Scientist: The target is an NTP pyrophosphohydrolase MazG-like domain-containing protein from the Asgard group, possibly just one domain of it. Its sequence is: MTDLETICQQIDGLIASLGGYWSKEWLIYPVMEELGEFSKELQIAEGLHPEKTTSKEKMEEEFGDLLFAVLALGRGLNVDIEQAIIKSIKKFQTRDIK

The binder is an antibody Fv, with its heavy and light chains each numbered sequentially. It starts as: VH: QVQLQESGPGLVKPSETLSLTCTVSGFSVSISSWHWVRQAPGKGLEWLGVINGSARAKYNTPFTSRLTISVDTSKNQFSLKLSSVTAADTAVYYCARIRNYAFAHWGQGTLVTVSS VL: EIVLTQSPDFQSVTPKEKVTITCRASQSSNKAVHWYQQKPDQSPKLLIKHTSTLESGIPSRFSGSGSGTDFTLTINSLEAEDAATYYCQQNNGPAATFGQGTKLEIK

Co-folded model of the target and the binder:
């Protein structure tokens, strides 16, 4: 229903409302931070923090935060995200056809 | 559960350097960005600066000549040094972390008094 | 540089009243604000992020709105525990700016 470019344009708008894209030496840190938080959520799902709980909804929320950070990184670096993903999909399909 | 804890001397003499450390637990200092915010008695919050895991920092404009923020990944800490202090630098100093673009995690704060 | 100016600086309020605090940015922007509550001798506590999104665990009597230069924090049916100082804040990349604060006291 919503295509990837429309999602990326919505990310651009939100980032503008949050002070704009960070400069290159700062752009990776939201991604690393959200990956660390998502990894912690996976540990909870595996039972490694028995006093904490998680759910499908919580896992999807944290994954959404991570995906947002990755897309924002791509937008801030002026990557053509859709074409980059398409090229990666074709690359993996070609490697796996044998 | 990320926790932040400020530490350092509570009394500093005028013209000397104020030095504080924030110890981070529950998350690696190297994969986030970390802030210092202060509050003079009876006054509002004042943002001082931020540092990332690669030791790149940004400072609030009035402090660019006096403020240094540093990170020590081996101790999971980040630090503040403010040189040439005066009574105007007396404040509670907070370390803080932004999550989802807002300050969701704060230390409990430490009062530093600049006095002879 | 953007300055955030809150109104009022101080307000004496009665429980169960509706309270409105404003935050004005010195320049028009398409930027959101975040709102914090601070009680005496405590660290600030995040209430509302991105202008209108209530932080988890915050009572629904708190709400936020606004755009451009004008933003509002509203407390519907004030409770005694809401006596505190309130701050707005905007981002500038990884940097931040706070308003000067609004103190609420119970009559």

What is the site like?

Colleague: It is mostly helical. The target presents an acidic patch at E33, E34, E37 and D65, an aromatic group at W22, W26 and Y29, and a helix end at S17 and L18. Every structure and binding effect we discuss is a prediction, and none is measured.

Scientist: Take heavy R56K in CDR-H2, where the arginine rests against target E25. Does this mutant bind more tightly than the starting design?

Colleague: No, predicted binding is essentially unchanged, so the start remains the working design. Lysine touches target E25 and W26, while light H50 loses target L14. Keeping a long, positive side chain probably makes it an even trade.

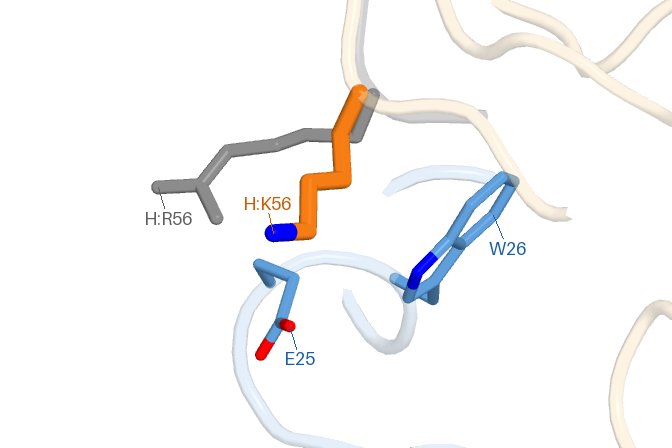
Heavy R56K beside target E25 and W26, with the old side chain gray, the new one orange and target residues blue. These views use one predicted model apiece and draw its polar contacts as dashes; the text counts only contacts that most of the models share.

Scientist: Heavy S32 in CDR-H1 sits against target E33 and hydrogen-bonds to it. Does heavy S32R favour binding or disfavour it?

Colleague: The prediction strongly disfavours it, so serine stays. The mutant cannot be placed reliably, leaving its contacts unknown. Arginine might seem suited to an acidic patch, but it probably cannot fit where serine does.

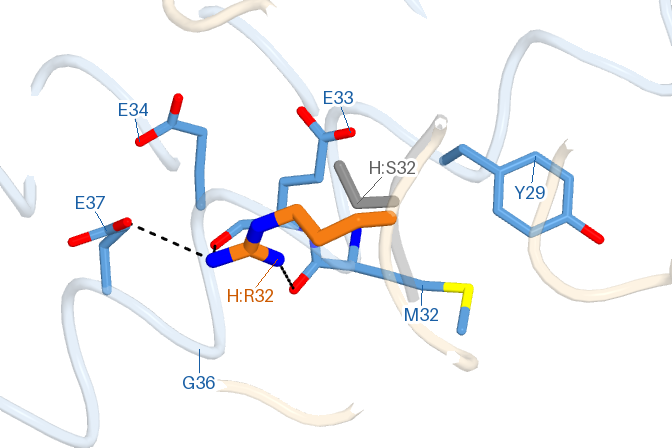
Heavy S32R with target Y29, M32, E33, E34, G36 and E37.

Scientist: Light A32 in CDR-L1 shares a backbone hydrogen bond with target S17. Is light A32V likely to harm binding?

Colleague: No, it is predicted to help, and it joins the working design. Valine lies against target L18 in place of that bond, although light K31 loses target G19 and light H50 loses target L14. The larger hydrophobic side chain plausibly covers the leucine better.

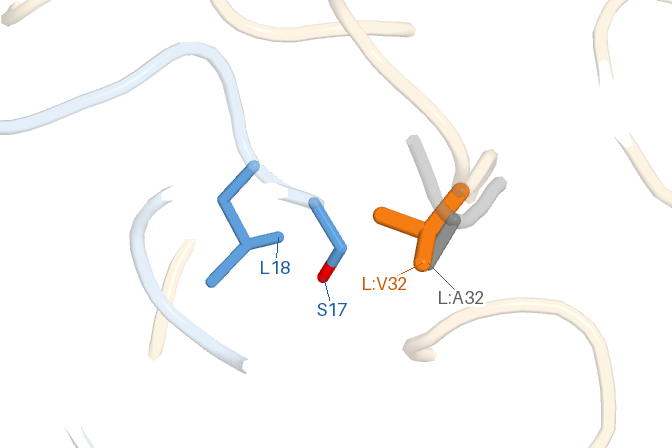
Light A32V with target S17 and L18.

Scientist: In this background, heavy R56 both touches target E25 and forms a salt bridge with it. Does heavy R56K do anything to binding here?

Colleague: Not really, it is modelled as neutral, and arginine stays. Lysine keeps the contact without the salt bridge, suggesting that the bridge contributes little.

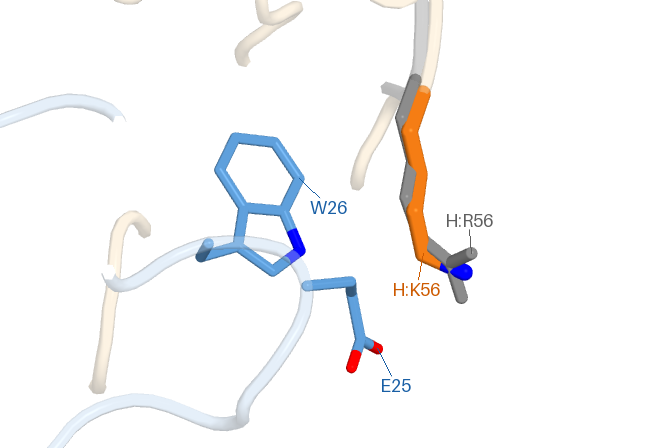
Heavy R56K with target E25 and W26.

Scientist: Heavy S54 in CDR-H2 hydrogen-bonds to target Y29 through both backbone and side chain. Does the heavy S54A mutant bind more tightly than the working design?

Colleague: No, computed binding is about the same, so serine remains. The backbone bond survives, while the hydroxyl's bond disappears and heavy R97 loses its packing against target E33. The hydroxyl appears dispensable.

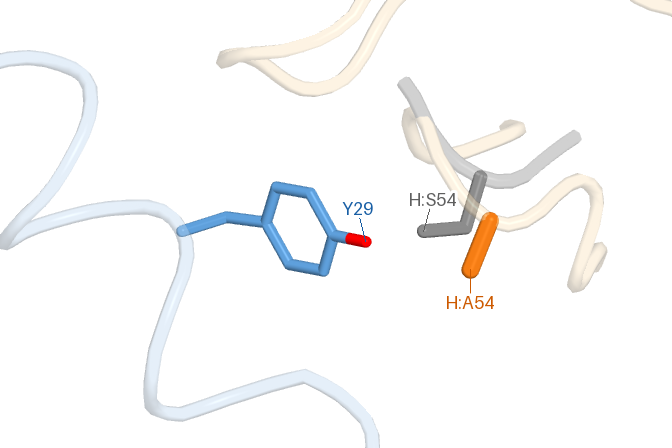
Heavy S54A with target Y29.

Scientist: Heavy S32K replaces the serine that hydrogen-bonds to target E33 with lysine. Does that favour binding or disfavour it?

Colleague: It disfavours predicted binding by a large margin and is dropped. No dependable bound arrangement emerges. Since both long, positive side chains fare badly, lack of room seems a likely cause, perhaps along with losing serine's bond.

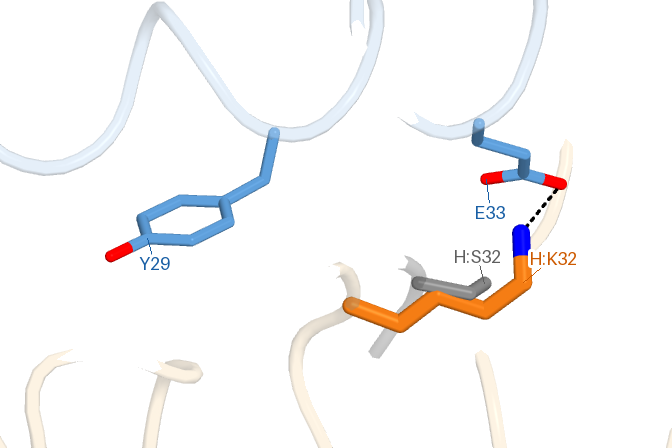
Heavy S32K with target Y29 and E33.

Scientist: Light K31 in CDR-L1 now touches target S17, and their backbones hydrogen-bond. Is light K31P likely to be harmful?

Colleague: Yes, it is expected to weaken binding, so lysine stays. Proline still touches target S17, but the bond is gone. Contacts shift elsewhere too: heavy N100 gains a hydrogen bond to target D65, and heavy Y101 trades target W22 for F68. Proline lacks an amide hydrogen and restricts the backbone, either of which could unsettle this loop.

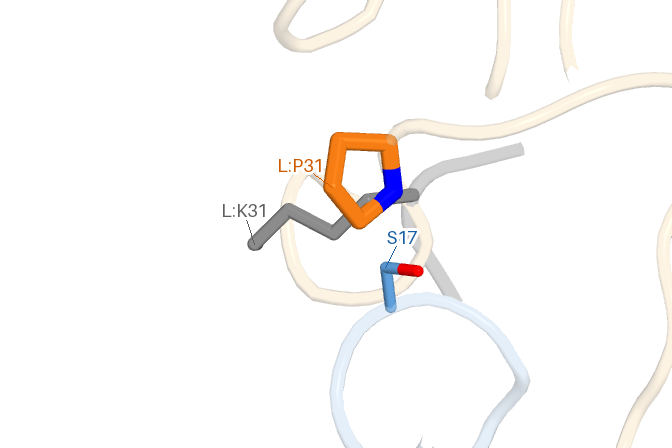
Light K31P with target S17.

Scientist: Heavy K58 in CDR-H2 leans on target W26. Does reversing its charge with heavy K58E affect binding at all?

Colleague: Not really, the prediction is neutral, and lysine is retained. Glutamate keeps the contact and adds a hydrogen bond to target W26. That bond may only repay the cost of taking the carboxylate away from water.

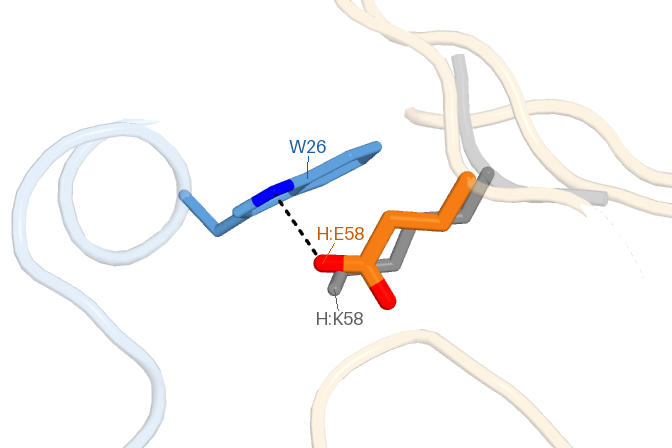
Heavy K58E with target W26.

Scientist: Light S29 in CDR-L1 only grazes target A16 and G19. Does the light S29T mutant hold the target more tightly?

Colleague: No, modelled binding hardly moves, and the mutation is left out. Threonine is just as peripheral, so its extra methyl probably has nothing to settle against.

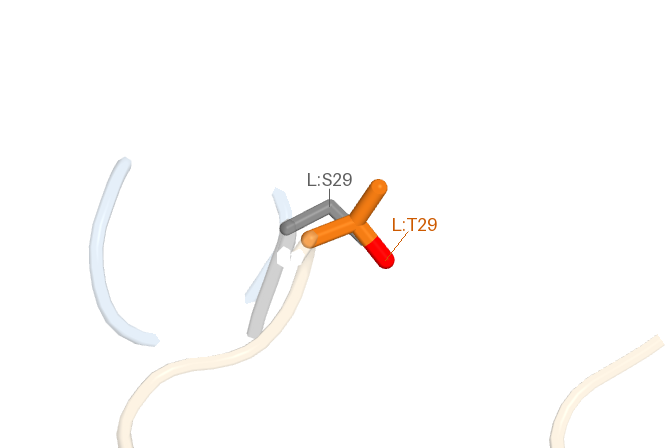
Light S29T, with no target residue close enough to be drawn.

Scientist: The backbone of heavy G26 in CDR-H1 hydrogen-bonds to target K40. Is heavy G26A favourable or unfavourable for binding?

Colleague: Neither, it seems from the prediction, so glycine stays. Alanine makes the same bond, which presumably explains why the added methyl matters so little.

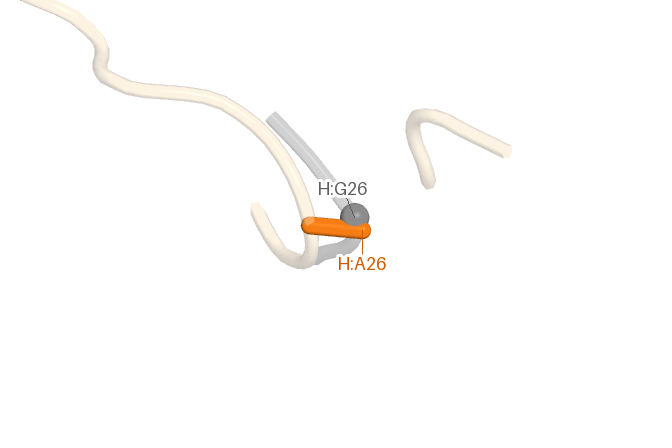
Heavy G26A, with no target residue near enough to show.

Scientist: Heavy G53 in CDR-H2 brushes target Y29. Is heavy G53S likely to hurt binding?

Colleague: Yes, it is predicted to be harmful and is set aside. Serine makes only glancing contact with target Y29 and M32. Meanwhile heavy S54 loses its backbone bond to target Y29, and heavy K58 comes off target W26. The loop may need a shape that glycine adopts more easily.

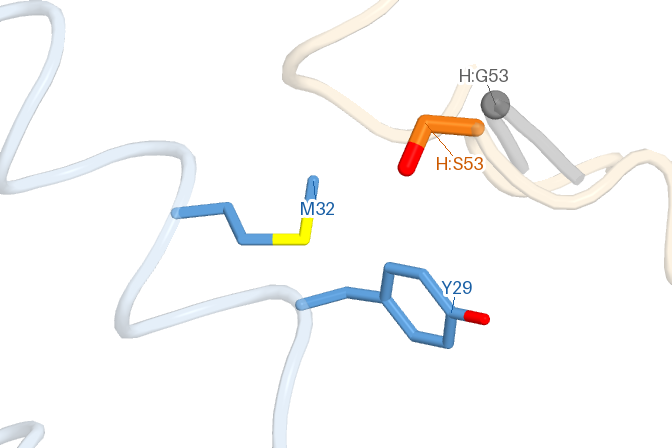
Heavy G53S with target Y29 and M32.

Scientist: Heavy N100 in CDR-H3 scarcely reaches target E34 and D65. Does heavy N100H do anything to binding?

Colleague: Yes, it strengthens predicted binding and enters the working design. Histidine hydrogen-bonds to target E34. Heavy R99 swaps a salt bridge with target E62 for one with E33, and heavy S54 exchanges its backbone bond to target Y29 for packing. Histidine's longer reach into the acidic patch probably helps, though those rearrangements may contribute.

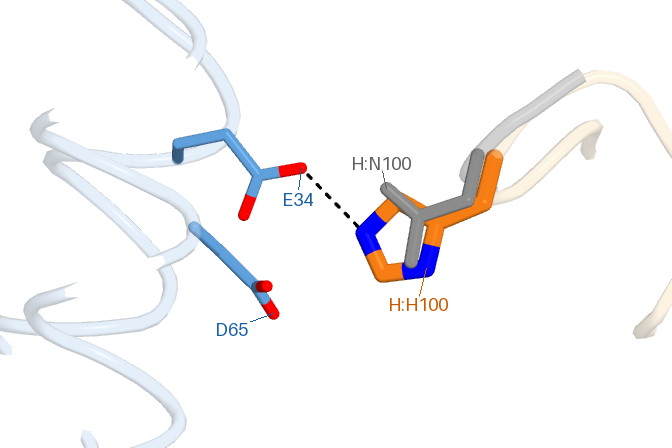
Heavy N100H with target E34 and D65.

Scientist: Heavy N52 in CDR-H2 nestles against target W26 and Y29. Does the heavy N52D mutant bind more tightly than the working design?

Colleague: No, computed binding is far weaker, so asparagine stays. Aspartate touches the same rings, while heavy R99 leaves target E33 for salt bridges with E62 and D65. The local contacts don't explain the drop. One possibility is the cost of burying a negative charge against aromatics near target E25.

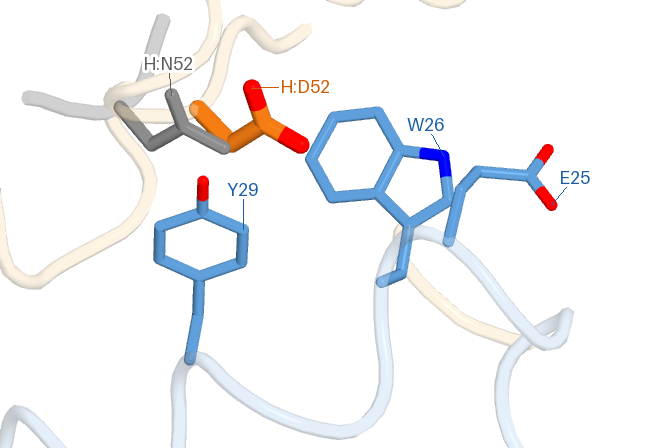
Heavy N52D with target E25, W26 and Y29.

Scientist: Heavy S33 in CDR-H1 has only faint contact with target W26. Does heavy S33V favour binding or disfavour it?

Colleague: It favours binding in the prediction and is carried forward. Valine fits against target W22, W26 and Y29. Heavy S54 returns from packing to a backbone bond with target Y29, and heavy R56 loses contact with target W26. The gain likely comes from filling an aromatic hollow with a nonpolar side chain.

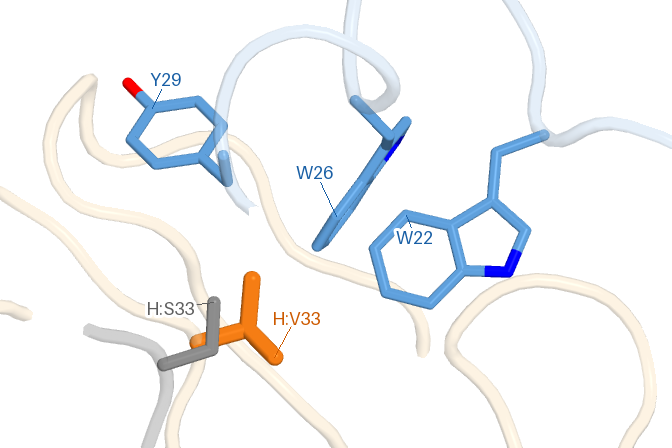
Heavy S33V with target W22, W26 and Y29.

Scientist: Heavy G53 still just skims target Y29. Is heavy G53I likely to be harmful?

Colleague: Yes, weaker binding is expected, and glycine remains. Isoleucine does press against target Y29, but heavy V33 loses target W22 and heavy S54 loses its backbone bond to target Y29. Serine here costs that bond too, suggesting that polar and nonpolar side chains alike disturb the loop.

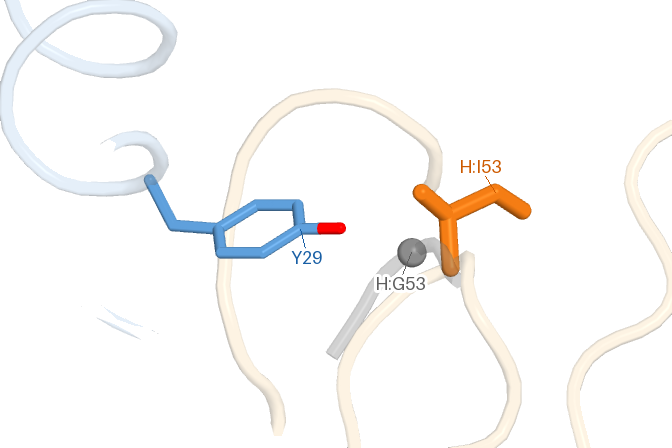
Heavy G53I with target Y29.

Scientist: Heavy V33 sits among target W22, W26 and Y29. Does heavy V33I change binding at all?

Colleague: Not really, it is computed to be neutral, so valine stays. Isoleucine meets the same rings, while heavy N52 gains a hydrogen bond to the backbone of target E25 and heavy Y101 reaches target W22. Valine may already supply most of the useful burial.

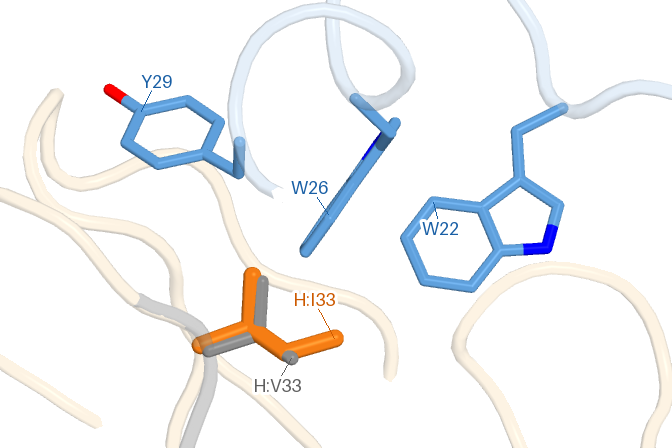
Heavy V33I with target W22, W26 and Y29.

Scientist: Heavy G26S replaces the glycine whose backbone bonds to target K40. Does this mutant bind more tightly?

Colleague: No, predicted binding is essentially the same, and glycine is kept. Serine preserves the bond just as alanine does, so the backbone seems to be what counts here.

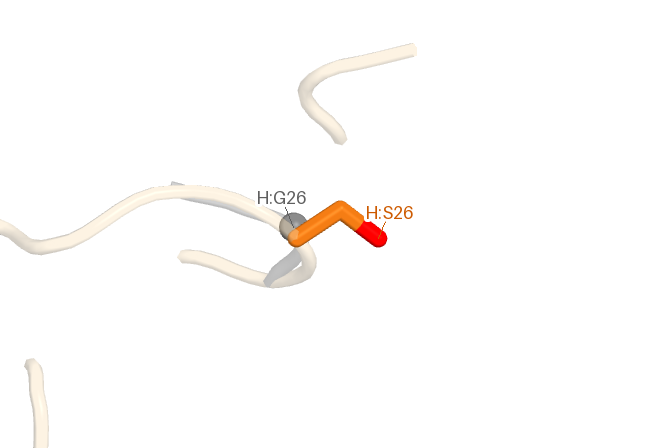
Heavy G26S, with no target residue within drawing range.

Scientist: Light V32 rests on target L18. Does light V32L work for binding or against it?

Colleague: Neither, according to the prediction, so valine remains. Leucine touches target S17 and L18 and makes a backbone bond with the former, while light G93 gains one with target G19. However, light K31 loses its backbone bond to target S17, and light N30 stops packing against target L18. The gains and losses plausibly cancel.

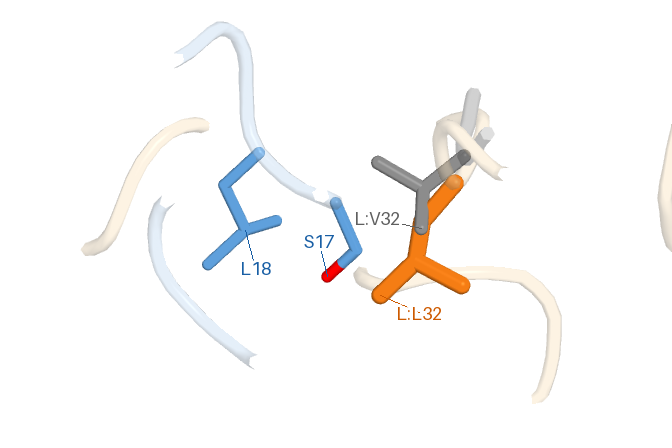
Light V32L with target S17 and L18.

Scientist: Which design comes out best overall?

Colleague: The one carrying light A32V, heavy N100H and heavy S33V. It is predicted to bind far better than the start, and its interface is modelled with confidence. Its sequence is: VH: QVQLQESGPGLVKPSETLSLTCTVSGFSVSISVWHWVRQAPGKGLEWLGVINGSARAKYNTPFTSRLTISVDTSKNQFSLKLSSVTAADTAVYYCARIRHYAFAHWGQGTLVTVSS VL: EIVLTQSPDFQSVTPKEKVTITCRASQSSNKVVHWYQQKPDQSPKLLIKHTSTLESGIPSRFSGSGSGTDFTLTINSLEAEDAATYYCQQNNGPAATFGQGTKLEIK

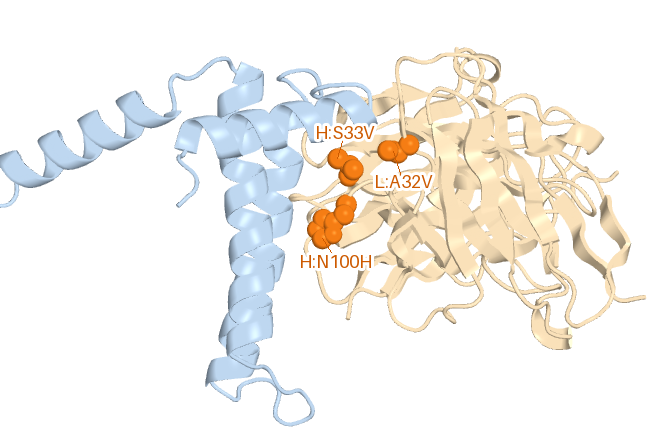
The whole final complex, with the target pale blue, the binder pale orange and the side chains that differ from the start as orange spheres.

Scientist: So what does this target want from a binder?

Colleague: The predictions favour moderately sized hydrophobic side chains at heavy position 33, against target W22, W26 and Y29, and at light position 32, against target L18. Valine suffices at both, with isoleucine and leucine, respectively, doing about as well. At the acidic patch they favour histidine at heavy position 100, reaching target E34, and the small serine at heavy position 32, bonding to target E33.

Heavy R97 and R99 supply salt bridges to that patch, while heavy F27, V50 and Y101 and light P94 add packing, though no mutant tests their importance. The substitutions tried at heavy positions 26, 54, 56 and 58 and light position 29 make little predicted difference, even when a hydrogen bond comes or goes.

The predictions also favour preserving loop shape and fit. That means keeping glycine at heavy position 53 and neutral asparagine rather than aspartate at heavy position 52, while avoiding proline at light position 31 and long, positive side chains at heavy position 32.